# A nanobody against Suppressor of fused

The target is Suppressor of fused protein (SUFU) from Planctomycetia, possibly a single domain of it. The site spans several loops, helical surface and adjoining strands.

Target sequence: MAGADASAVVRRHLRWFFAGHAYRARQWTLGPAAEELPRLRVAEFAPGPRTGLWVYATVGAWEARDDPRLEFLIAAPERDPRHVELVTMAAWYHGRRGLGAGHTLPIGEPWLPGSSCDYFLVSLPYPFGPELEVCNLRDGHLHFLWLLPITAAEREFKVREGVEALEQRFDASALEYWVPDRASVV

Starting nanobody: EVQLAESGGGLVEPGGSLRLSCAASGRTSNIQSMGWGRQAPGKQRELVATIGPLGSTYYVDSVKGRFTISRDNAKNTVYLQMNSLKPEDTAVYYCNALTVRFGEYAKESWGQGTQVTVSS

Structure prediction before any mutation:
């Protein structure tokens, strides 16, 4: 019951920020995340006033680890149940290994068919801003972080040169982060 | 910075049509989405339509079925086809663009506006 109340706050935060977007509740029911995070849900938002992209955001990833408390989101070019799977995978990974801004995690296969991106960079939600990022709870707060698809070469560059150097490359190339088969910037 | 230049406004009779254009210049490579807002006398600016980088669109209810937004990415230009115009559509129409850069939150840019007047 306590987890359900906090998830209601998280869901309400997302629906407030994405007001005007068509909303659906989704759930990924396969694999270890379903067993370890049985209350985890995924909010699916269609394109609308805030963005012309599809958004998949977790509701309940904060239960996986409380230092820090996080939720995750993907901004995607089209509706696909794959995005439900991927944000669920990130929540599970966070519970096991801990995630934070600047971390990378392997997807283990291409983000989408034909994609050169097989890692996520965990990023601040630059396209949306702090009003999305910070969700206040009754006894604290949590942060939404953005799962940005990147290539293996970009992940290696980030390890060598740091996340700020990689972000400078993204800006120089005018990164089209919504394009699955985009060229690597490194 | 991104600069936005609107054109195509004017005076039209009720039921008529107009096509607005907005050309973006400057740092256009960071533009994620473009759109249109409008401000009628004595009212706050309201969003009218947006178009995302892959062509998905959003319209406010009052213009659905009458207005069509489109984008020419090669020219960094967005268009608003306004049909079946009503006196309540009278407003200054502003183009906008949302730009995204890493290391800072997204920034919205607005043009100087173009007047649309639907006469009685």
């Amino acid at each position: 019951m306590a987890g359900a109340d906090a998830s209601a706050v998280v869901r309400r935060h997302l629906r407030w920020f994405f007001a005007g977007h068509a909303y659906r509740a989704r759930q990924w029911t396969l694999g270890p995340a379903a067993e370890e995070l049985p209350r985890l849900r995924v909010a699916e938002f269609a394109p609308g006033p805030r963005t012309g992209l599809w958004v998949y955001a977790t509701v309940g990833a904060w239960e996986a680890r409380d230092d820090p408390r996080l939720e995750f989101l993907i901004a995607a070019p089209e509706r696909d149940p794959r995005h439900v799977e991927l944000v669920t995978m990130a929540a599970w990974y966070h519970g096991r290994r801990g995630l934070g801004a600047g971390h990378t995690l392997p997807i283990g296969e291409p983000w989408l068919p034909g994609s050169s991106c097989d890692y996520f960079l965990v990023s601040l939600p630059y396209p949306f801003g702090p009003e999305l990022e910070v969700c206040n709870l009754r006894d604290g707060h949590l942060h939404f972080l953005w799962l940005l698809p990147i290539t293996a070469a970009e992940r290696e560059f980030k390890v060598r040169e740091g996340v700020e150097a990689l972000e400078q490359r993204f800006d120089a190339s005018a990164l089209e982060y919504w394009v699955p088969d985009r060229a690597s910037v490194v | 910075e991104v600069q936005l230049a609107e054109s195509g406004g004017g005076l039209v009779e009720p039921g008529g049509s107009l096509r607005l254009s907005c050309a973006a210049s400057g740092r256009t490579s960071n533009i994620q989405s473009m759109g249109w807002g409008r401000q009628a006398p004595g009212k706050q600016r309201e969003l009218v339509a947006t178009i995302g980088p892959l062509g998905s669109t959003y319209y406010v209810d009052s213009v659905k079925g009458r207005f069509t937004i489109s984008r020419d990415n090669a020219k960094n230009t967005v268009y608003l086809q306004m049909n079946s115009l009503k006196p309540e559509d009278t407003a200054v129409y502003y183009c906008n663009a949302l730009t995204v850069r890493f290391g800072e939150y997204a920034k919205e840019s607005w043009g100087q506006g173009t007047q649309v007047t639907v006469s009685s």

Numbering runs sequentially along each chain, with no antibody scheme, and substitutions always refer to the binder. Nothing here is measured in a lab: every structure and every effect is a computer prediction. Each trial modifies the baseline, the best design up to that point.

## CDR3 and the target's loops

Problem: Binder G103, in CDR3, only grazes target Y126 and E167. What does G103R do?

Solution: It is predicted to strengthen binding and enters the baseline. Arginine forms salt bridges with target E164, E167 and D171 and lies against Y126. Some contacts shift elsewhere, but a positive charge reaching this acidic helix is the likely gain.

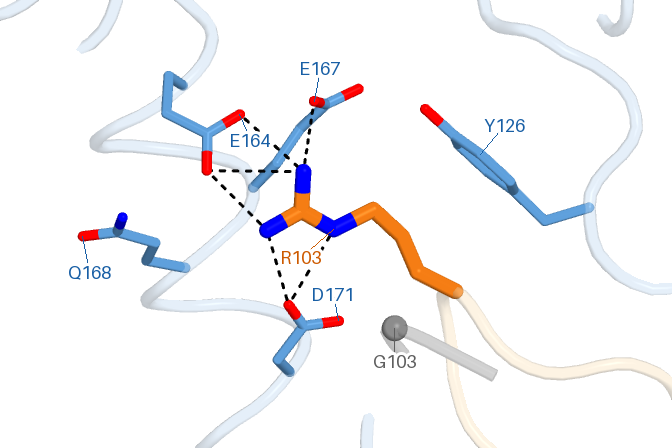
G103R near target Y126, E164, E167 and D171, with the old side chain gray, the new one orange and target residues blue. Dashes in these pictures mark polar contacts in a single prediction; some don't hold up in repeat predictions, and the text doesn't count them.

Problem: Binder Q32, in CDR1, hydrogen-bonds to target T51, Y177 and the G52 backbone, and touches L53 and W178. How does Q32N compare?

Solution: Computed binding goes down, so glutamine stays. Only the bond to target G52 survives, probably because asparagine carries the same amide on a shorter arm.

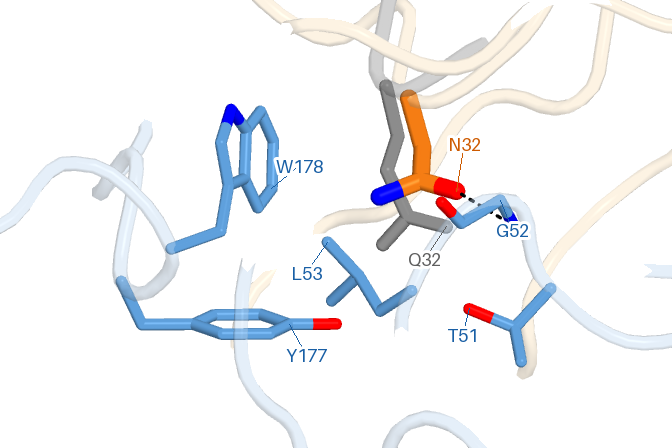
Q32N with target T51, G52, L53, Y177 and W178.

Problem: Binder Y58, in CDR2, rests on target G48. What follows from Y58W?

Solution: The modelled interaction gets stronger, and tryptophan is kept. It covers target P49 as well as G48, although binder A106 loses a backbone bond to target P127. The broader ring plausibly suits this flat glycine and proline surface.

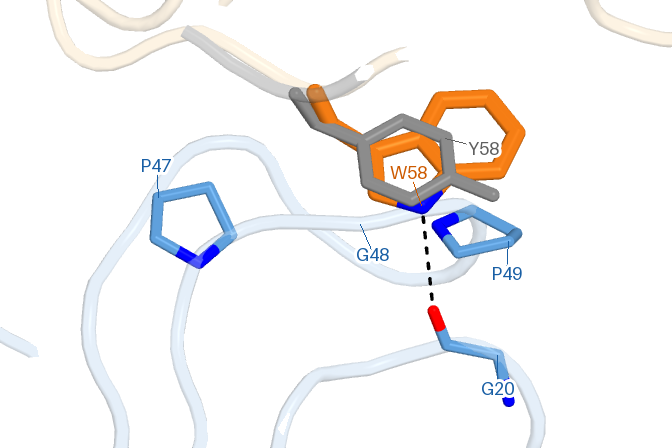
Y58W with target G20, P47, G48 and P49.

## CDR2 and the flank of CDR3

Problem: Binder T50, in CDR2, has only faint contact with target G48. What happens with T50P?

Solution: It is predicted to weaken binding sharply and is dropped. Proline does touch target P47, but it lacks a backbone NH and may distort the strand supporting CDR2.

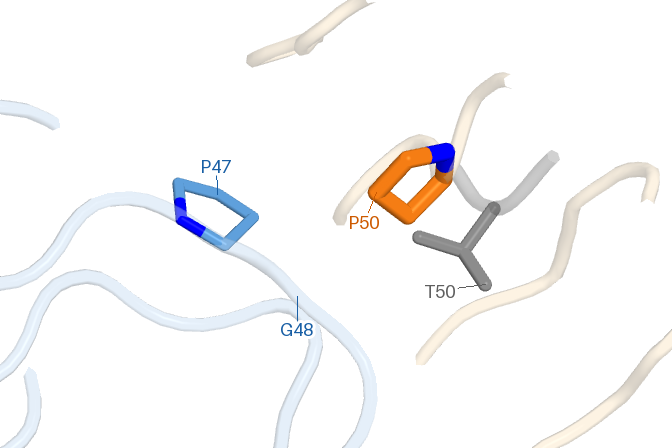
T50P with target P47 and G48.

Problem: Binder G52, in CDR2, just brushes the target's own G52. What is the effect of G52I?

Solution: The variant badly underperforms in silico and is discarded. It cannot be placed reliably on the target, so its contacts are unknown. There may be no room for a bulky, branched side chain.

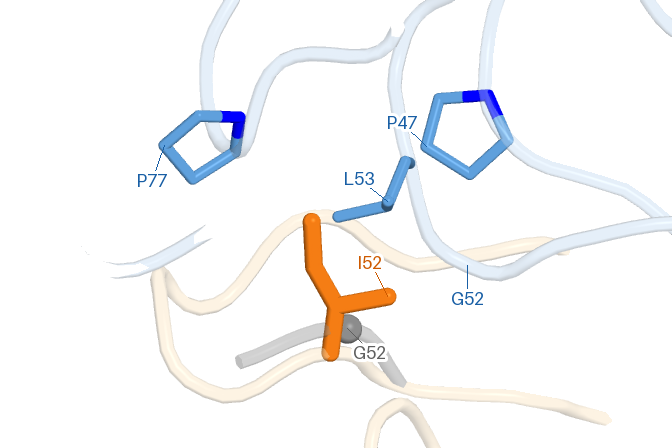
G52I overlaid on the baseline pose, with target P47, G52, L53 and P77.

Problem: Binder A106, in CDR3, sits lightly against target Y126 and P127. How does A106T fare?

Solution: Computed binding is essentially unchanged, and alanine remains. Threonine hydrogen-bonds to the backbone of target P127, including through its own backbone. Those bonds may merely replace ones to water.

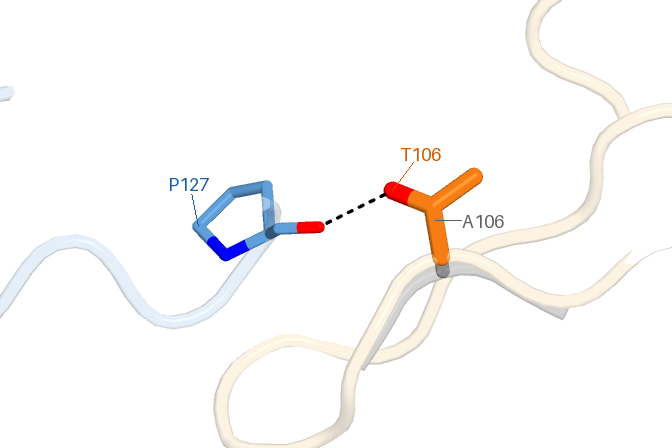
A106T with target P127.

Problem: Binder P53, in CDR2, leans on target W178. What comes of P53L?

Solution: It is predicted to diminish binding greatly, so proline stays. No trustworthy complex emerges. The rigid ring probably shapes CDR2 while fitting against the tryptophan, which a longer, flexible leucine may not manage.

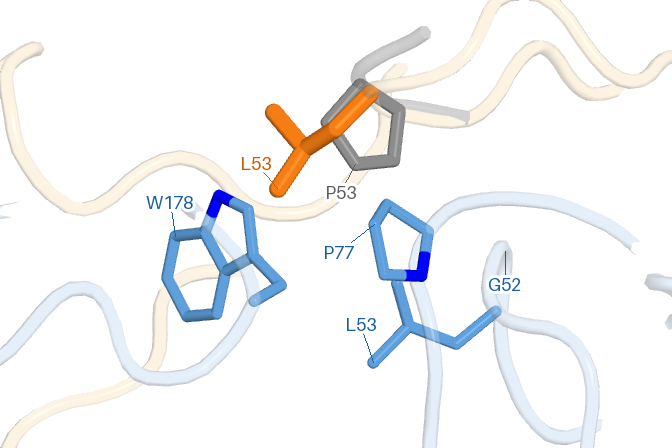
P53L overlaid on the baseline pose, with target G52, L53, P77 and W178.

## The hydrophobic pocket and the contacts around it

Problem: In this baseline, binder Q32 touches target W178, while binder F102, in CDR3, fills a pocket of target Y126, W146, L148, E167, F170 and L175. What does Q32E/F102Y do?

Solution: The pair outperforms the baseline in silico, and both substitutions carry forward. Binder E32 hydrogen-bonds to target T51 and the G52 backbone and touches L53 and W178. Binder Y102 keeps the pocket contacts, meets target D171 and hydrogen-bonds to S123 and E167. Binder A106 also regains its backbone bond. Better polar pairing is a plausible cause, but neither substitution can be credited alone.

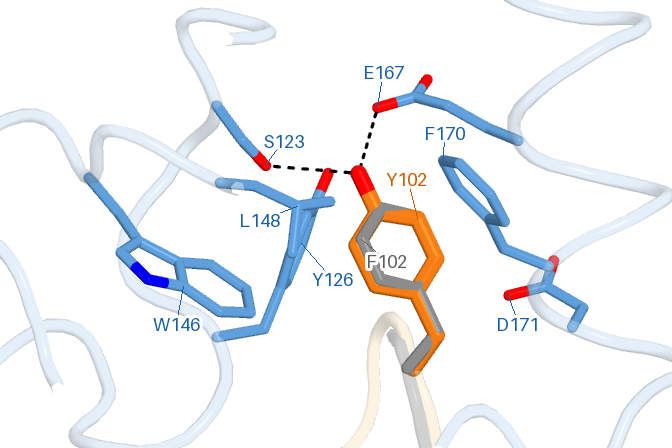
F102Y with target S123, Y126, W146, L148, E167, F170 and D171.

Problem: Binder L54, in CDR2, contacts target P77 and E78, and binder A106 shares a backbone hydrogen bond with target P127. How does L54I/A106V compare?

Solution: The modelled interaction gets weaker, and neither is kept. Isoleucine retains leucine's partners, while valine touches target P127 without the backbone bond. That loss might matter, but the two effects cannot be separated.

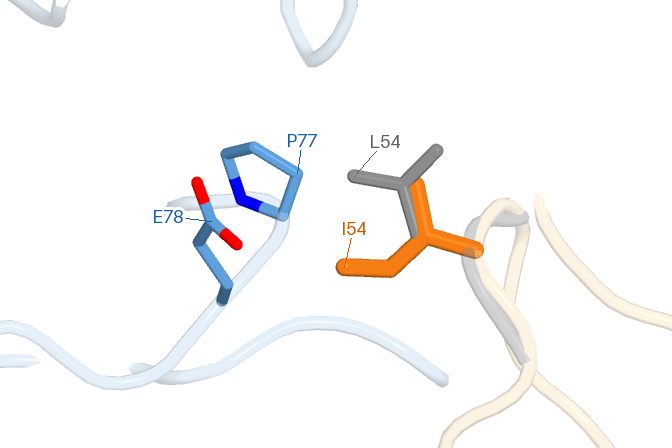
L54I with target P77 and E78.

Problem: Binder E32 bonds to target T51 and G52, and binder Y102 occupies the pocket, bonding to target S123 and E167. What happens with E32Y/Y102H?

Solution: Computed binding goes down steeply, leaving the baseline as it is. The pose is too uncertain to read. Tyrosine could crowd the target loop, or the smaller, more polar histidine could fill the pocket poorly; either or both may be responsible.

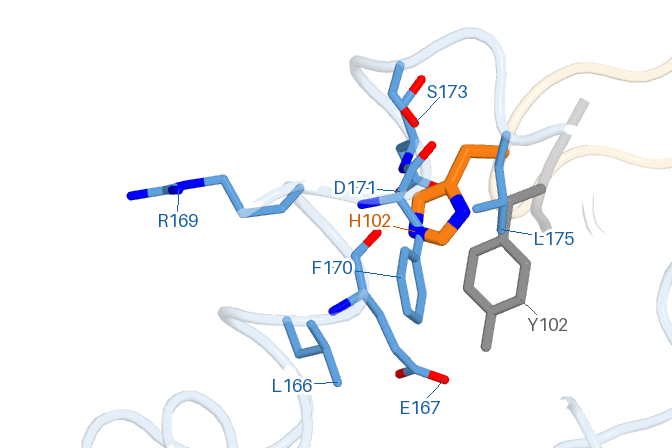
Y102H overlaid on the baseline pose, with target residues including E167, F170, D171 and L175.

Problem: Binder E32 touches target L53 and W178 alongside its bonds to T51 and G52. Binder W58 covers target P47, G48 and P49 and bonds to the G20 backbone. What follows from E32N/W58Y?

Solution: The pair is predicted to weaken binding severely and is set aside. Asparagine loses target T51 and L53, and tyrosine loses G20 and P49. Both residues underperform in earlier single comparisons, so each probably contributes.

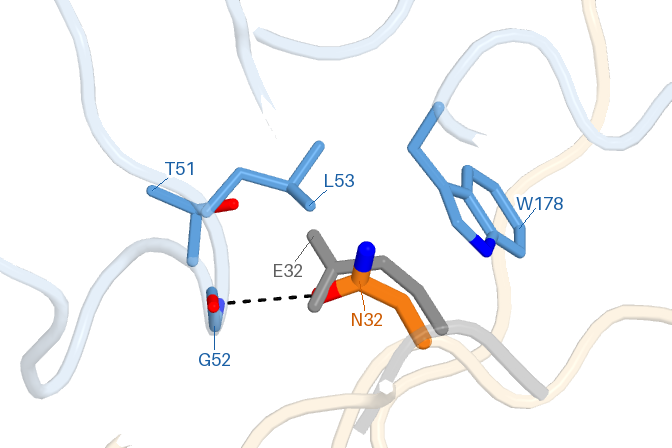
E32N with target T51, G52, L53 and W178.

## The rim and the acidic helix

Problem: Binder S56, in CDR2, lies against target P47. How does S56L fare?

Solution: It underperforms in silico, so serine remains. Leucine keeps target P47 and adds W54, so the contacts do not explain the decline. A small polar residue may simply sit more easily in this turn.

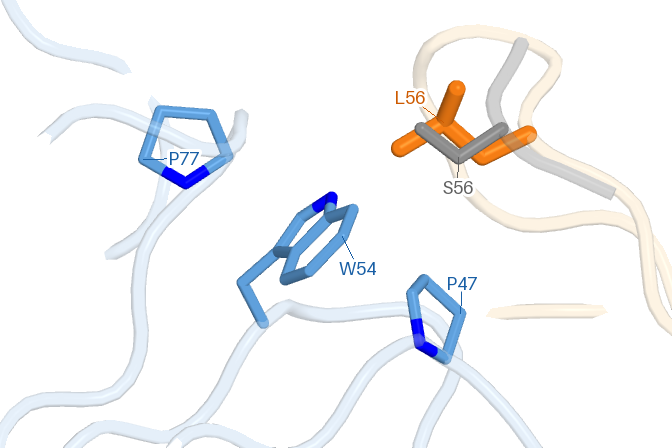
S56L with target P47, W54 and P77.

Problem: Binder L54 rests against target P77 and E78. What is the effect of L54V?

Solution: It is predicted to boost binding and joins the baseline. Valine touches only target P77. Perhaps the shorter side chain keeps the useful nonpolar contact without crowding charged E78, which leucine and isoleucine both reach.

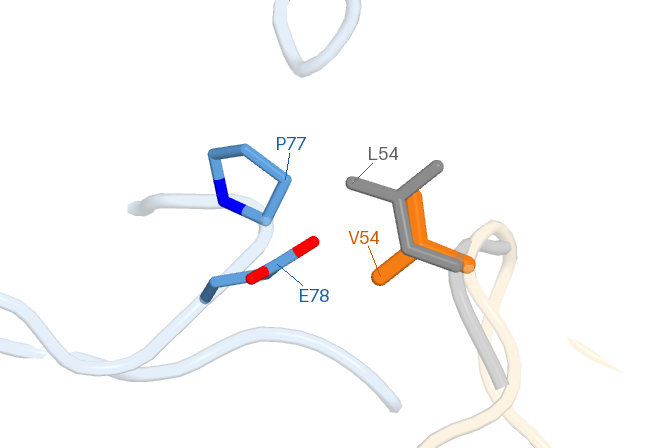
L54V with target P77 and E78.

Problem: Binder N30, in CDR1, hardly reaches target A174. What comes of N30V?

Solution: The modelled interaction holds about level, and asparagine stays. Valine is just as marginal against target A174, suggesting too little burial to reward a nonpolar group.

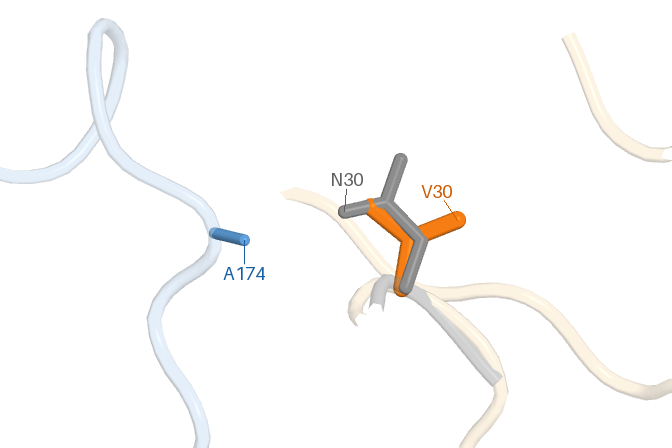
N30V with target A174.

Problem: Binder L98, in CDR3, skims target R50 and T51. What does L98E do?

Solution: Computed binding goes down heavily, and leucine is retained. Glutamate only grazes target R50, forming no salt bridge. An unpaired charge, possibly close to binder E32, or lost nonpolar support for CDR3 could explain the cost.

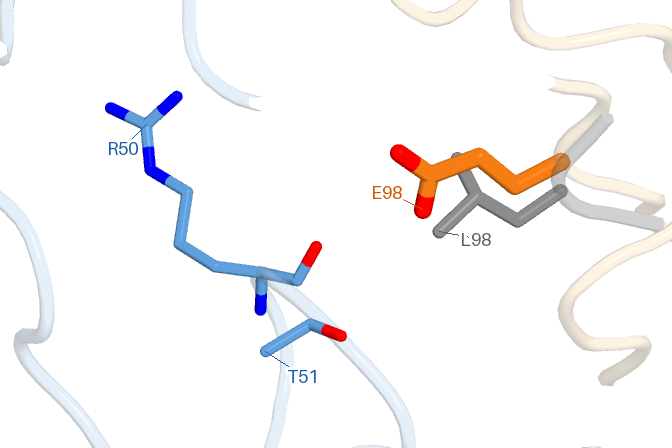
L98E with target R50 and T51.

Problem: Binder R103 pairs with target E164, E167 and D171 and lies against Y126. How does R103N compare?

Solution: It is predicted to diminish binding, so arginine stays. Asparagine makes only glancing contact, and binder Y102 loses touch with target D171. Binder R101 picks up a salt bridge to that aspartate, apparently without making up the loss. As with glycine, a short neutral residue seems unable to engage the acidic helix.

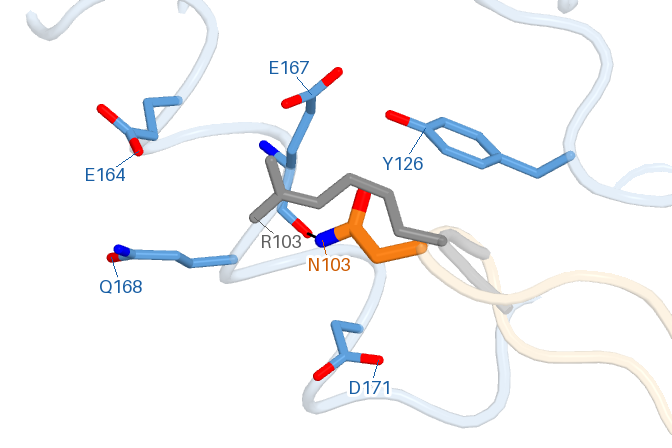
R103N with target Y126, E164, E167, Q168 and D171.

Problem: Binder N30 lies at the fringe of target A174. What happens with N30S?

Solution: Computed binding hardly moves, and the baseline stands. Serine has no consistent target contact, again suggesting that this position contributes little.

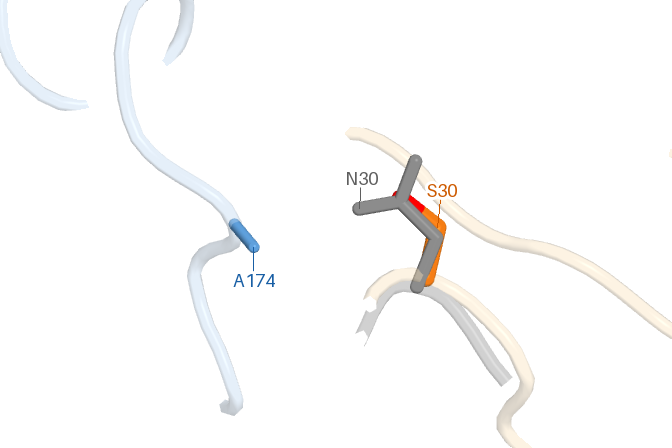
N30S with target A174.

## The whole interface

The best design carries Q32E/L54V/Y58W/F102Y/G103R. It far outperforms the starting nanobody in silico, with a confidently modelled interface.

Final nanobody: EVQLAESGGGLVEPGGSLRLSCAASGRTSNIESMGWGRQAPGKQRELVATIGPVGSTWYVDSVKGRFTISRDNAKNTVYLQMNSLKPEDTAVYYCNALTVRYREYAKESWGQGTQVTVSS

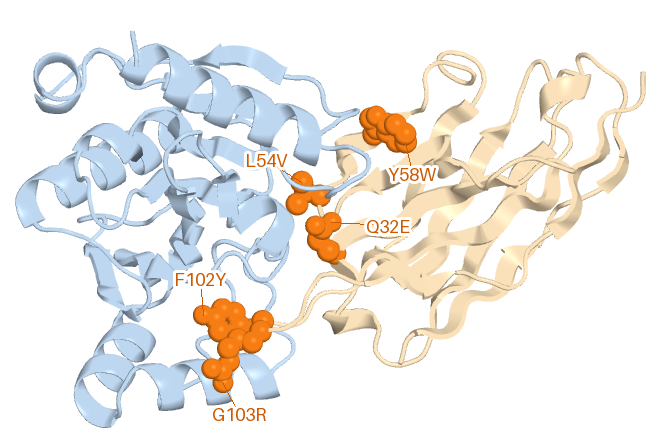
The final complex, with the target pale blue, the binder pale orange and side chains that differ from the start as orange spheres.

The predictions favor a large aromatic at binder position 102, in the pocket lined by target Y126, W146, L148, F170 and L175. Tyrosine also reaches target S123 and E167, though its benefit is seen only together with Q32E. Next door, binder 103 is best served by a long, positive side chain facing target E164, E167 and D171.

Along the target's loops, the predictions favor glutamate or glutamine over asparagine at binder 32, long enough to reach target T51. They prefer tryptophan at binder 58, over target G48 and P49, and a compact valine at binder 54, against target P77. Binder P53 and V100 rest on target W178, and binder Y105 and A106 line the target loop from P127 to P130.

The changes to avoid, on these predictions, are proline at binder 50, added bulk at 52 or 56, leucine for P53, and an acid for L98. Binder 30 tolerates both substitutions tried, and 106 accepts threonine, without gain. Extra contacts alone do not ensure better computed binding: the side chain's size and charge have to suit the surface it meets.